Target, a DUF771 domain-containing protein: MPPTLDLMPLIQEAIKTAVDRAVADQIKHEPDYRRWWSTKEVQERYGITPTWLSEHIINQPRFQRQLDGFAFNYHGQMGWRFEPLAFSEFMRKEFRNIGKEAER

Starting antibody Fv, with VH and VL each numbered sequentially: VH: QVQLVQSGAEVKKPGASVKVSCKASGYTFTDYAMHWVRQAPGQGLEWMGYINPLGGTTNYHQNFKDRVTMTRDTSISTAYMELSRLRSDDTAVYYCARKFFGGSGGDRTPPWGQGTTVTVSS VL: DIVMSQSPSSLSASVGDRVTITCKSSQSLLYSSWGSNELAWYQQKPGKSPKLLIYWADERESGVPDRFSGSGSGTDFTLTISSLQPEDFATYYCQQNYNNYTFGQGTKLEIK

In silico complex, binder last:
């Protein structure tokens, strides 16, 4: 007569493992908000080209006051740097309108 | 430190073309759009258009779009403006100017070139 | 295009005077999402390139004396020189930079 097995510990461990894996995967895919972004990082995050970024954002007069708050041109090898939280907020508010103008 | 140095004065006949150069120094040439503005004798400033030197994208004012061509050579940090089918009323001083961006990365004085006098006379 | 209209076309004044120059645009220069007025003021002396004085309607460029001030919003803008100096006799231009870069026709400030 085989003993009765309690499967609850095995189920709980499987659940814990699945949860730990899902959390690790989420962290792995999050952008790094702890440091300022280069132009390459902005381009990759938003799927835009260097010329698109320059034409539609950096060189657009209507954005210059806002960019002054979170974008800085160090010149030389450093180039542009973007504060990630403020830049993300700017893009959230403005990206749709920029896309409409670029359709022209 | 930031400078825009333009090519010398030109005298042209009606129907000819003129190409004015603007050499930039003291900043990364491809970072900022380059504008062209002209001023006829005794008249006001007239915006002609701009070029974004990074990709070469241009935006021309409607009054010039069928006669103006703006180009650049990033290897020598130089922008060019060519105006074709010249008329006597194209006689003017032609300026290049970099767009100023307030506090962020801005210079103390936004750079304008010294101007290039183009005279169109028969 | 956005049309820029300056007033007056010319003005005579004495050293020490307070001067105002106005500029009207055919449409609002206020960028509503962020509240920027996309207007600049330039000074130009004969034979010289224009010099930026004011940007974003009311921000003084570095090195510009504080007797120069800008004000206004939307379609109506003013440049004020609170106490004219001899070096201030020049032509003044407003410029919109909302969607392209048109200039007003200029205001010539002459010594009386």
């Amino acid at each position: 007569m085989p003993p009765t097995l309690d499967l609850m510990p095995l189920i709980q461990e499987a659940i814990k493992t699945a949860v730990d894996r899902a959390v690790a995967d989420q962290i792995k895919h999050e952008p790094d908000y702890r440091r300022w972004w280069s132009t390459k990082e902005v381009q990759e995050r938003y799927g835009i080209t260097p010329t698109w970024l320059s034409e539609h954002i950096i060189n657009q007069p209507r954005f210059q006051r806002q960019l002054d708050g979170f974008a800085f041109n160090y010149h030389g090898q450093m180039g542009w740097r973007f504060e990630p939280l403020a830049f993300s907020e700017f893009m959230r508010k403005e990206f749709r309108n920029i896309g409409k103008e670029a359709e022209r | 430190q930031v400078q825009l140095v333009q090519s010398g004065a030109e005298v042209k006949k009606p129907g000819a073309s003129v190409k004015v150069s603007c050499k930039a120094s003291g900043y990364t040439f491809t970072d900022y759009a380059m504008h062209w503005v002209r001023q006829a004798p005794g008249q006001g400033l007239e915006w002609m258009g701009y070029i974004n030197p990074l990709g070469g994208t241009t935006n021309y004012h409607q009054n010039f779009k069928d006669r103006v061509t703006m180009t650049r050579d990033t290897s020598i940090s130089t922008a060019y403006m060519e105006l074709s089918r010249l008329r006597s009323d194209d006689t003017a001083v032609y300026y290049c100017a970099r767009k100023f961006f307030g506090g962020s990365g801005g210079d103390r004085t936004p750079p304008w070139g010294q101007g290039t006098t183009v005279t169109v006379s028969s | 295009d956005i049309v820029m209209s300056q007033s007056p076309s010319s003005l005579s004044a004495s050293v020490g005077d307070r001067v105002t120059i106005t500029c009207k645009s055919s449409q609002s220069l206020l960028y509503s999402s962020w509240g920027s007025n996309e207007l600049a003021w330039y000074q130009q002396k004969p034979g010289k390139s224009p010099k930026l004085l004011i940007y974003w309607a009311d921000e003084r460029e570095s090195g510009v004396p504080d007797r120069f001030s800008g004000s206004g919003s939307g379609t109506d803008f003013t440049l004020t020189i609170s106490s004219l100096q001899p070096e201030d006799f020049a032509t003044y231009y407003c410029q919109q930079n909302y969607n392209n870069y048109t200039f007003g026709q200029g205001t010539k400030l002459e010594i009386k």

All structures and effects on binding described here were computed, not measured by experiment.

## Design 1: VH Asp31Ser/Tyr50Leu

With VH Asp31Ser/Tyr50Leu, predicted affinity decreased relative to the starting Fv, which remained the working design. In CDR-H1, Asp31 had hydrogen-bonded to target Asn73 and made a backbone hydrogen bond with target Asn59. In CDR-H2, Tyr50 had packed against and hydrogen-bonded to target Glu55. The variant could not be placed reliably, and either replacement could have been responsible.

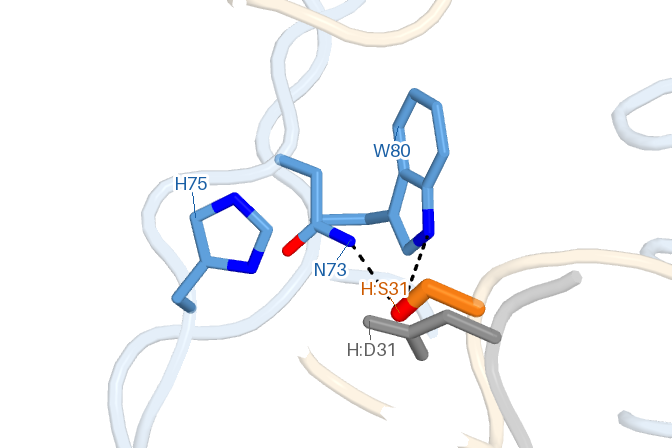
VH Asp31Ser, with the old side chain in gray, the new one in orange, and target Asn73, His75 and Trp80 in blue. In every panel, a dashed line is a polar contact in that particular model; the text counts only contacts that most of the models share.

## Design 2: VH Leu54Phe

Computed affinity worsened with VH Leu54Phe. The CDR-H2 leucine had rested against Pro50 and Thr51 in a target helix. No dependable structure emerged for the variant, but a larger, flat ring may have fitted this surface less well than a branched aliphatic group.

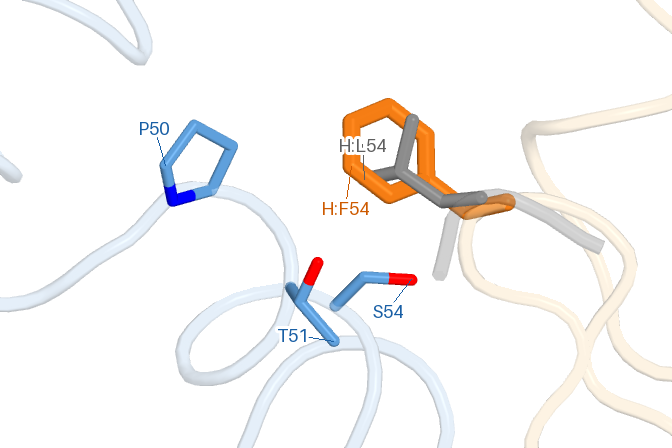
VH Leu54Phe beside target Pro50, Thr51 and Ser54.

## Design 3: VH Tyr32Gly

VH Tyr32Gly was predicted to weaken binding. This CDR-H1 tyrosine had reached the target's strands, hydrogen-bonding to Asn73 and lying against Trp80. Although the new arrangement was uncertain, glycine has no side chain to do such work and may also have loosened the loop.

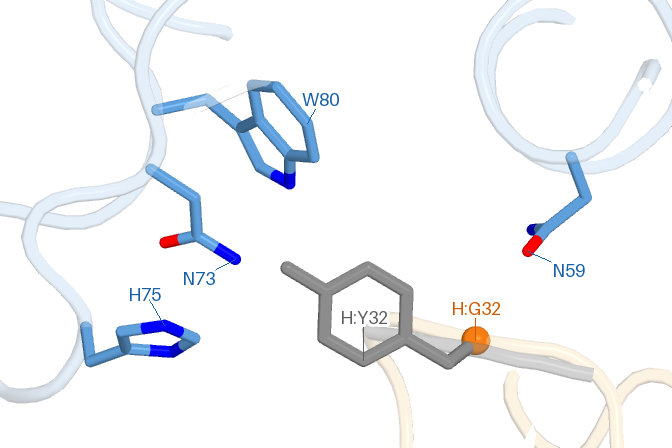
VH Tyr32Gly with target Asn59, Asn73, His75 and Trp80.

## Design 4: VH Asp31Leu/VL Tyr98Asp

The Fv carrying VH Asp31Leu/VL Tyr98Asp fell far below the working design in modelled binding. A leucine side chain could not reproduce the hydrogen bond from VH Asp31 to target Asn73, while Tyr98 in CDR-L3 had only grazed target Arg62. The new contacts were unresolved, and the loss could not be divided between the replacements.

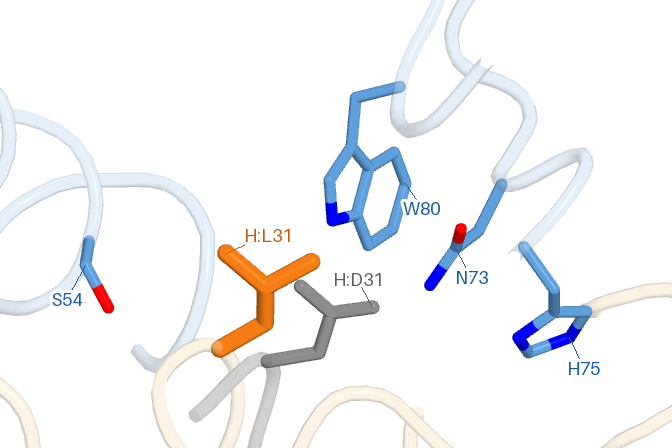
VH Asp31Leu overlaid on the working design's pose, near target Ser54, Asn73, His75 and Trp80.

## Design 5: VH Tyr50Phe

With VH Tyr50Phe applied, expected binding was reduced. Phenylalanine kept the ring that had packed against target Glu55 but lacked the hydroxyl needed to hydrogen-bond to it. This suggested that the polar contact mattered, although the variant's own geometry was uncertain.

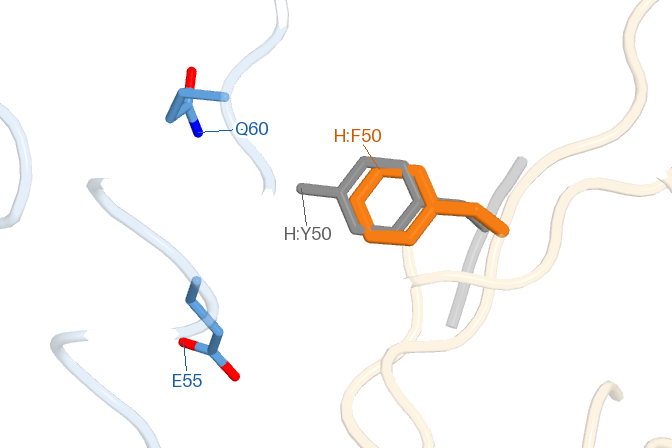
VH Tyr50Phe near target Glu55 and Gln60.

## Design 6: VL Tyr31Val

The binder bearing VL Tyr31Val greatly underperformed the working design in the predictions. This CDR-L1 tyrosine had nestled against the target's helical residues Arg62, Phe63 and Glu94, hydrogen-bonding to the last. No reliable complex was obtained, but valine, short and nonpolar, probably could not span that surface.

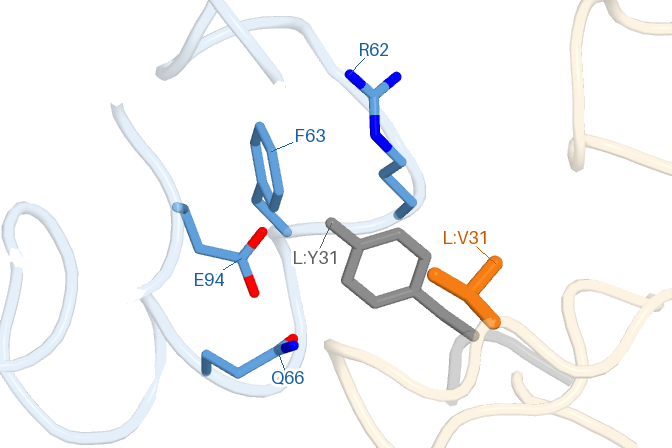
VL Tyr31Val overlaid on the working design's pose, with target Arg62, Phe63, Gln66 and Glu94.

## Design 7: VH Phe101Glu

For VH Phe101Glu, predicted affinity decreased sharply relative to the working design. The CDR-H3 phenylalanine had lain against target Gln64. Where the glutamate would sit was unclear, but it plausibly exchanged a broad packing face for a charge that was costly to remove from water.

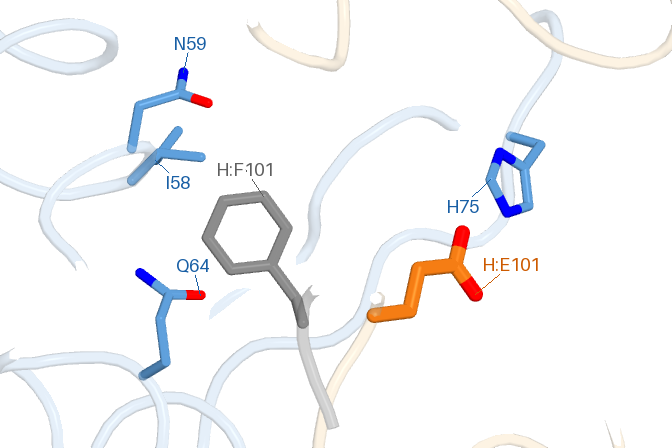
VH Phe101Glu superimposed on the working design's pose, near target Ile58, Asn59, Gln64 and His75.

## Design 8: VH Tyr50Ile/VL Asp58Gly

After VH Tyr50Ile/VL Asp58Gly, computed affinity worsened. Like leucine and phenylalanine, isoleucine lacked the hydroxyl that VH Tyr50 had offered target Glu55. Asp58 in CDR-L2 had made no consistent target contact, but with paired replacements and no trustworthy structure, a contribution from it could not be excluded.

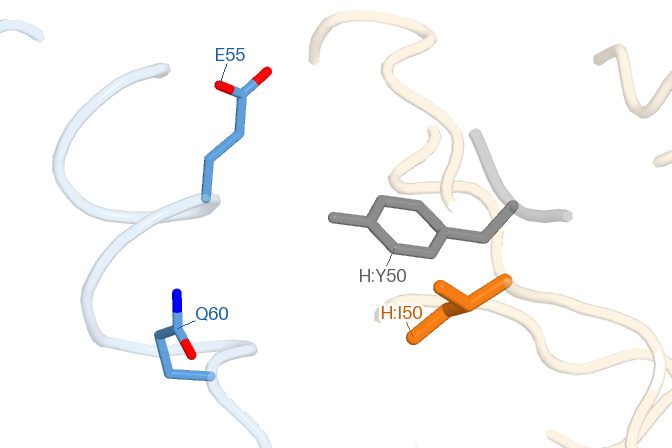
VH Tyr50Ile beside target Glu55 and Gln60.

## Design 9: VL Tyr31Glu/Glu38Leu

VL Tyr31Glu/Glu38Leu was predicted to strengthen binding, and this variant became the working design. Both CDR-L1 positions still packed against target Arg62. However, Glu31 gave up the tyrosine's contacts with target Phe63 and Glu94 and put a like charge near the latter. VL Ser33 gained a hydrogen bond to that glutamate, while VH Tyr50 lost its packing on target Glu55. These mixed changes did not readily explain the gain or show which replacement caused it.

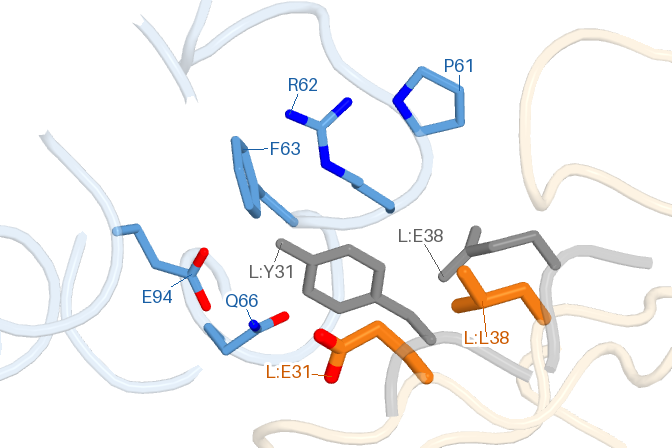
VL Tyr31Glu/Glu38Leu with target Pro61, Arg62, Phe63, Gln66 and Glu94.

## Design 10: VH Phe100Tyr

The Fv carrying VH Phe100Tyr roughly matched the working design in modelled binding and was not kept. The CDR-H3 phenylalanine had no persistent target contact, and tyrosine only brushed target Gln64, suggesting that the hydroxyl had little to do. Elsewhere, VH Leu54 gained packing on target Thr51, and VL Ser33 lost its bond to target Glu94.

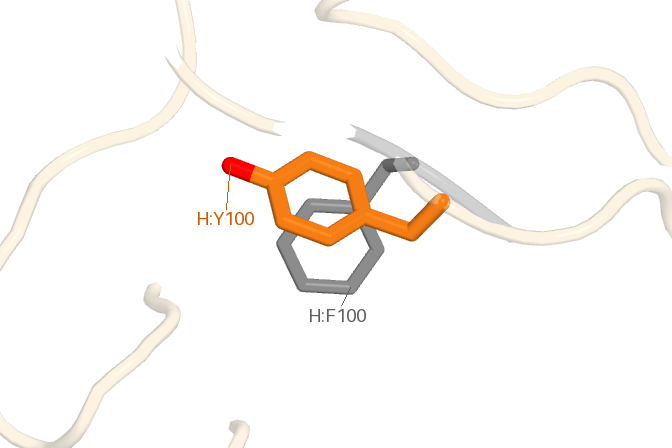
VH Phe100Tyr, with no target residue close enough to draw.

## Design 11: VH Thr57Tyr

With VH Thr57Tyr applied, expected binding was greatly reduced, and the threonine stayed. From CDR-H2, it had packed against and hydrogen-bonded to target Glu55. The variant could not be positioned with confidence, but a bulky, rigid ring may have crowded this part of the interface.

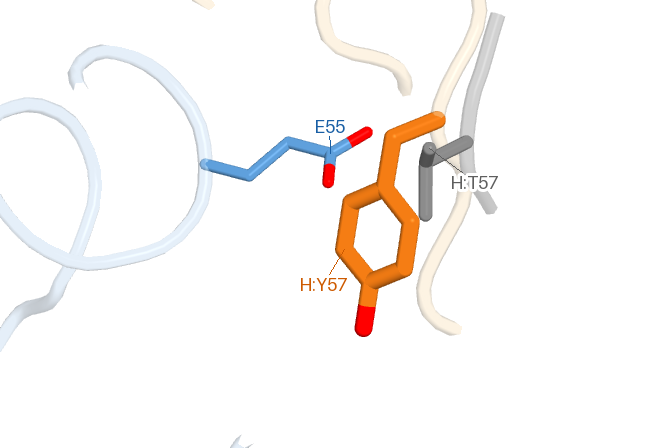
VH Thr57Tyr overlaid on the working design's pose, beside target Glu55.

## Design 12: VL Glu31Tyr

The binder bearing VL Glu31Tyr outperformed the working design in the predictions and took its place. The restored tyrosine again lay against target Arg62, Phe63 and Glu94, offering Glu94 a hydrogen bond instead of a like charge. VL Ser33 lost its bond to that residue, while VH Tyr50 and Leu54 regained packing on target Glu55 and Thr51, respectively.

Only VL Glu38Leu now differed from the start. The gain in Design 9 could therefore be attributed to the leucine, which had apparently outweighed the cost of Glu31.

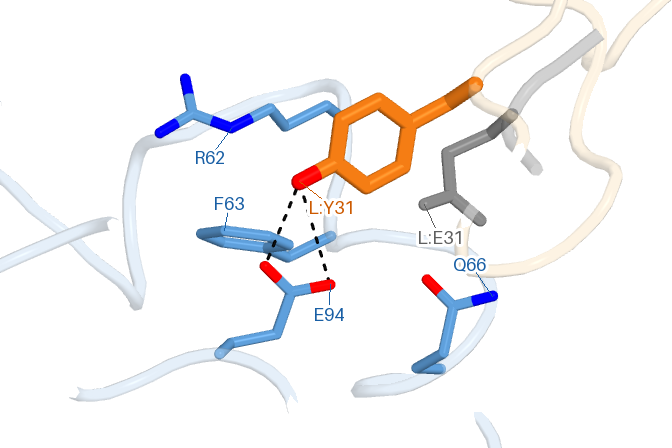
VL Glu31Tyr with target Arg62, Phe63, Gln66 and Glu94.

## Design 13: VH Tyr27Asp/VL Tyr31Lys

For VH Tyr27Asp/VL Tyr31Lys, predicted affinity decreased steeply, and the working design stood. Lysine might have complemented target Glu94 in charge, but it removed the ring that had covered target Arg62 and Phe63. Tyr27 had no stable target contact, though it may have supported CDR-H1. The complex was poorly defined, and neither replacement could be blamed alone.

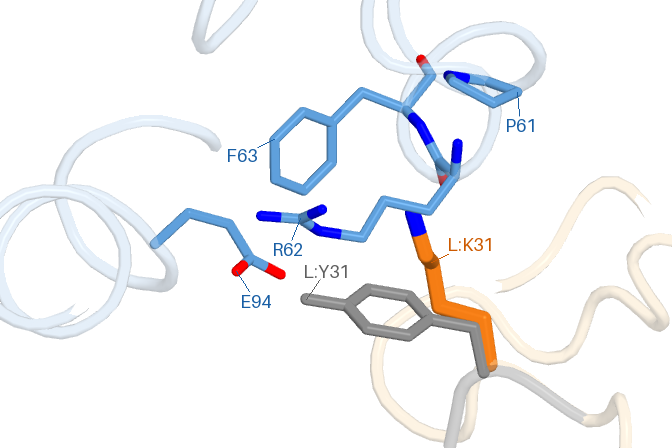
VL Tyr31Lys superimposed on the working design's pose, near target Pro61, Arg62, Phe63 and Glu94.

## Design 14: VH Lys99Thr/VL Glu59Trp

Computed affinity worsened greatly with VH Lys99Thr/VL Glu59Trp, and both replacements were dropped. Glu59 in CDR-L2 had formed a salt bridge with target Arg65, whereas tryptophan found no lasting contact. In CDR-H3, Lys99 had lightly touched target Ile58 and Gln64, and threonine merely grazed target Asn59. The lost salt bridge was a plausible cause, but it was not tested separately.

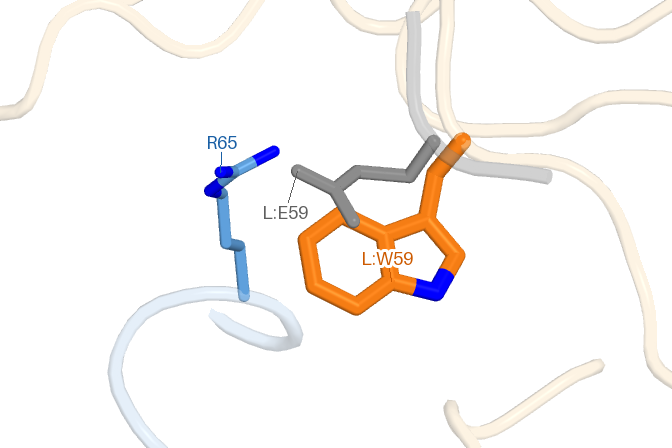
VL Glu59Trp with target Arg65.

## Design 15: VL Asp58Thr

VL Asp58Thr was predicted to weaken binding severely and was discarded. The aspartate had only skimmed target Arg65, and the variant gave no reliable structure, so contacts did not explain so large a loss. An effect on the shape of CDR-L2, or on longer-range attraction to the arginine, was possible.

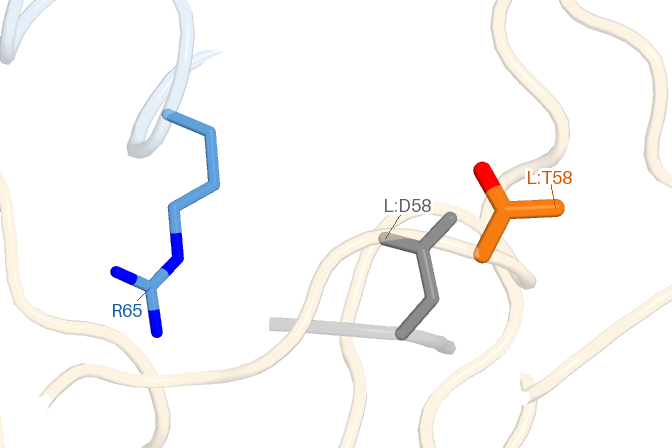
VL Asp58Thr near target Arg65.

## Design 16: VL Trp34Asp

The Fv carrying VL Trp34Asp surpassed the working design in modelled binding and succeeded it. The CDR-L1 tryptophan had packed against target Gln66, Phe90, Lys93 and Glu94 and hydrogen-bonded to Glu94. Aspartate retained only the Gln66 contact, while neighboring VL Ser33 took up a hydrogen bond to target Glu94. A small, acidic residue may have let the loop settle better on this largely polar surface, although the contacts alone did not establish why it helped.

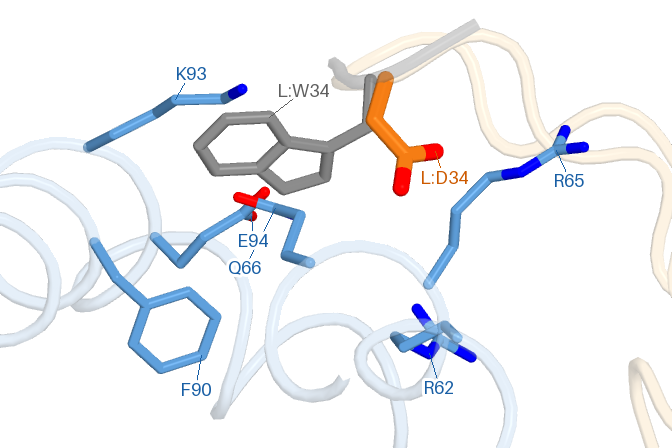
VL Trp34Asp with target Arg62, Arg65, Gln66, Phe90, Lys93 and Glu94.

## Design 17: VL Leu38Tyr

With VL Leu38Tyr applied, expected binding was about the same, so leucine was retained. Leucine had rested on target Arg62, whereas tyrosine also reached target Pro61 and Arg65 and hydrogen-bonded to the backbone of both arginines. VH Lys99 and VL Ser36 gained hydrogen bonds to target Gln64 and Arg65, respectively, while VH Phe101 lost packing on target Asn59. That loss, or the cost of burying polar groups, may have offset the added contacts.

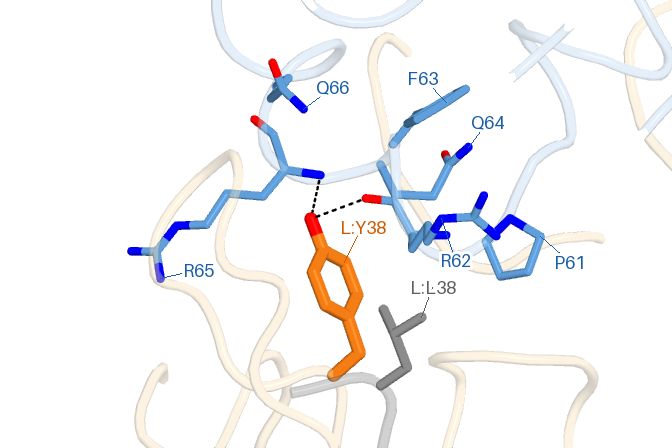
VL Leu38Tyr beside target Pro61 through Gln66.

## Design 18: VH Thr57Lys

The binder bearing VH Thr57Lys was predicted to perform much like the working design and was not adopted. Lysine preserved the threonine's packing on target Glu55 and added a salt bridge to it. Its flexible chain presumably fitted where tyrosine had not, but the cost of ordering and desolvating it may have cancelled the attraction.

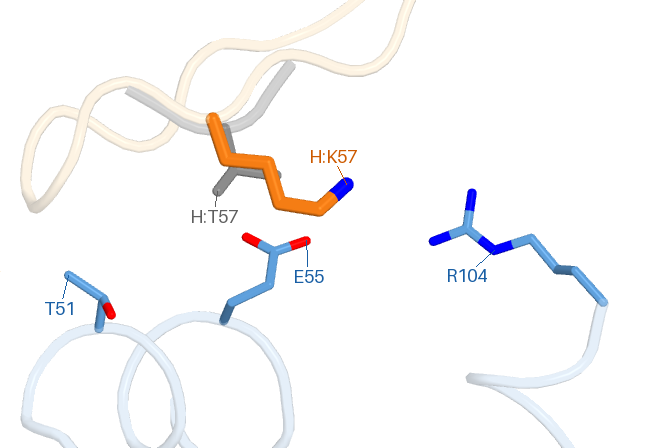
VH Thr57Lys with target Thr51, Glu55 and Arg104.

## The final design and the target's preferences

Design 16, carrying VL Trp34Asp/Glu38Leu, was the best overall. Its predicted binding was far better than that of the starting Fv, and its interface was modelled with confidence.

Final sequence: VH: QVQLVQSGAEVKKPGASVKVSCKASGYTFTDYAMHWVRQAPGQGLEWMGYINPLGGTTNYHQNFKDRVTMTRDTSISTAYMELSRLRSDDTAVYYCARKFFGGSGGDRTPPWGQGTTVTVSS VL: DIVMSQSPSSLSASVGDRVTITCKSSQSLLYSSDGSNLLAWYQQKPGKSPKLLIYWADERESGVPDRFSGSGSGTDFTLTISSLQPEDFATYYCQQNYNNYTFGQGTKLEIK

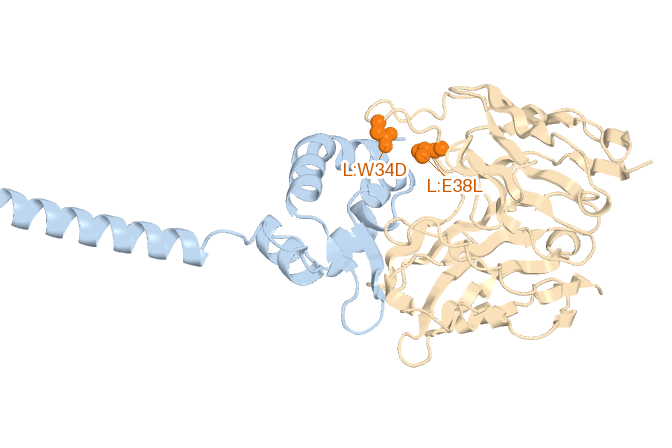
The whole final complex, with the target in pale blue, the binder in pale orange, and the side chains of VL Asp34 and Leu38 as orange spheres.

In VH, the predictions favored tyrosines that both packed and hydrogen-bonded: Tyr32 at target Asn73 and Trp80, and Tyr50 at target Glu55. They also favored aliphatic Leu54 on target Pro50 and Thr51, aromatic Phe101 on target Asn59 and Gln64, and a small or flexible polar residue at position 57. VH Asp31 and Asn52 supplied further hydrogen bonds, though neither was tested alone.

In VL, the predictions favored Tyr31 across target Arg62, Phe63 and Glu94, a small aspartate over tryptophan at position 34, and uncharged leucine or tyrosine at position 38, despite the adjacent target Arg62. They supported keeping VL Asp58 and, less certainly, Glu59. VL Trp56 lay against target Gln64, Arg65 and Asp68, and VL Asn97 and Tyr101 against target Pro61, but these were never varied.

The changes most clearly disfavored were losing the ring at VL 31 or VH 101, introducing one at VH 54 or 57, and putting threonine at VL 58. Neither an added salt bridge nor broader contact was enough in itself to improve predicted binding.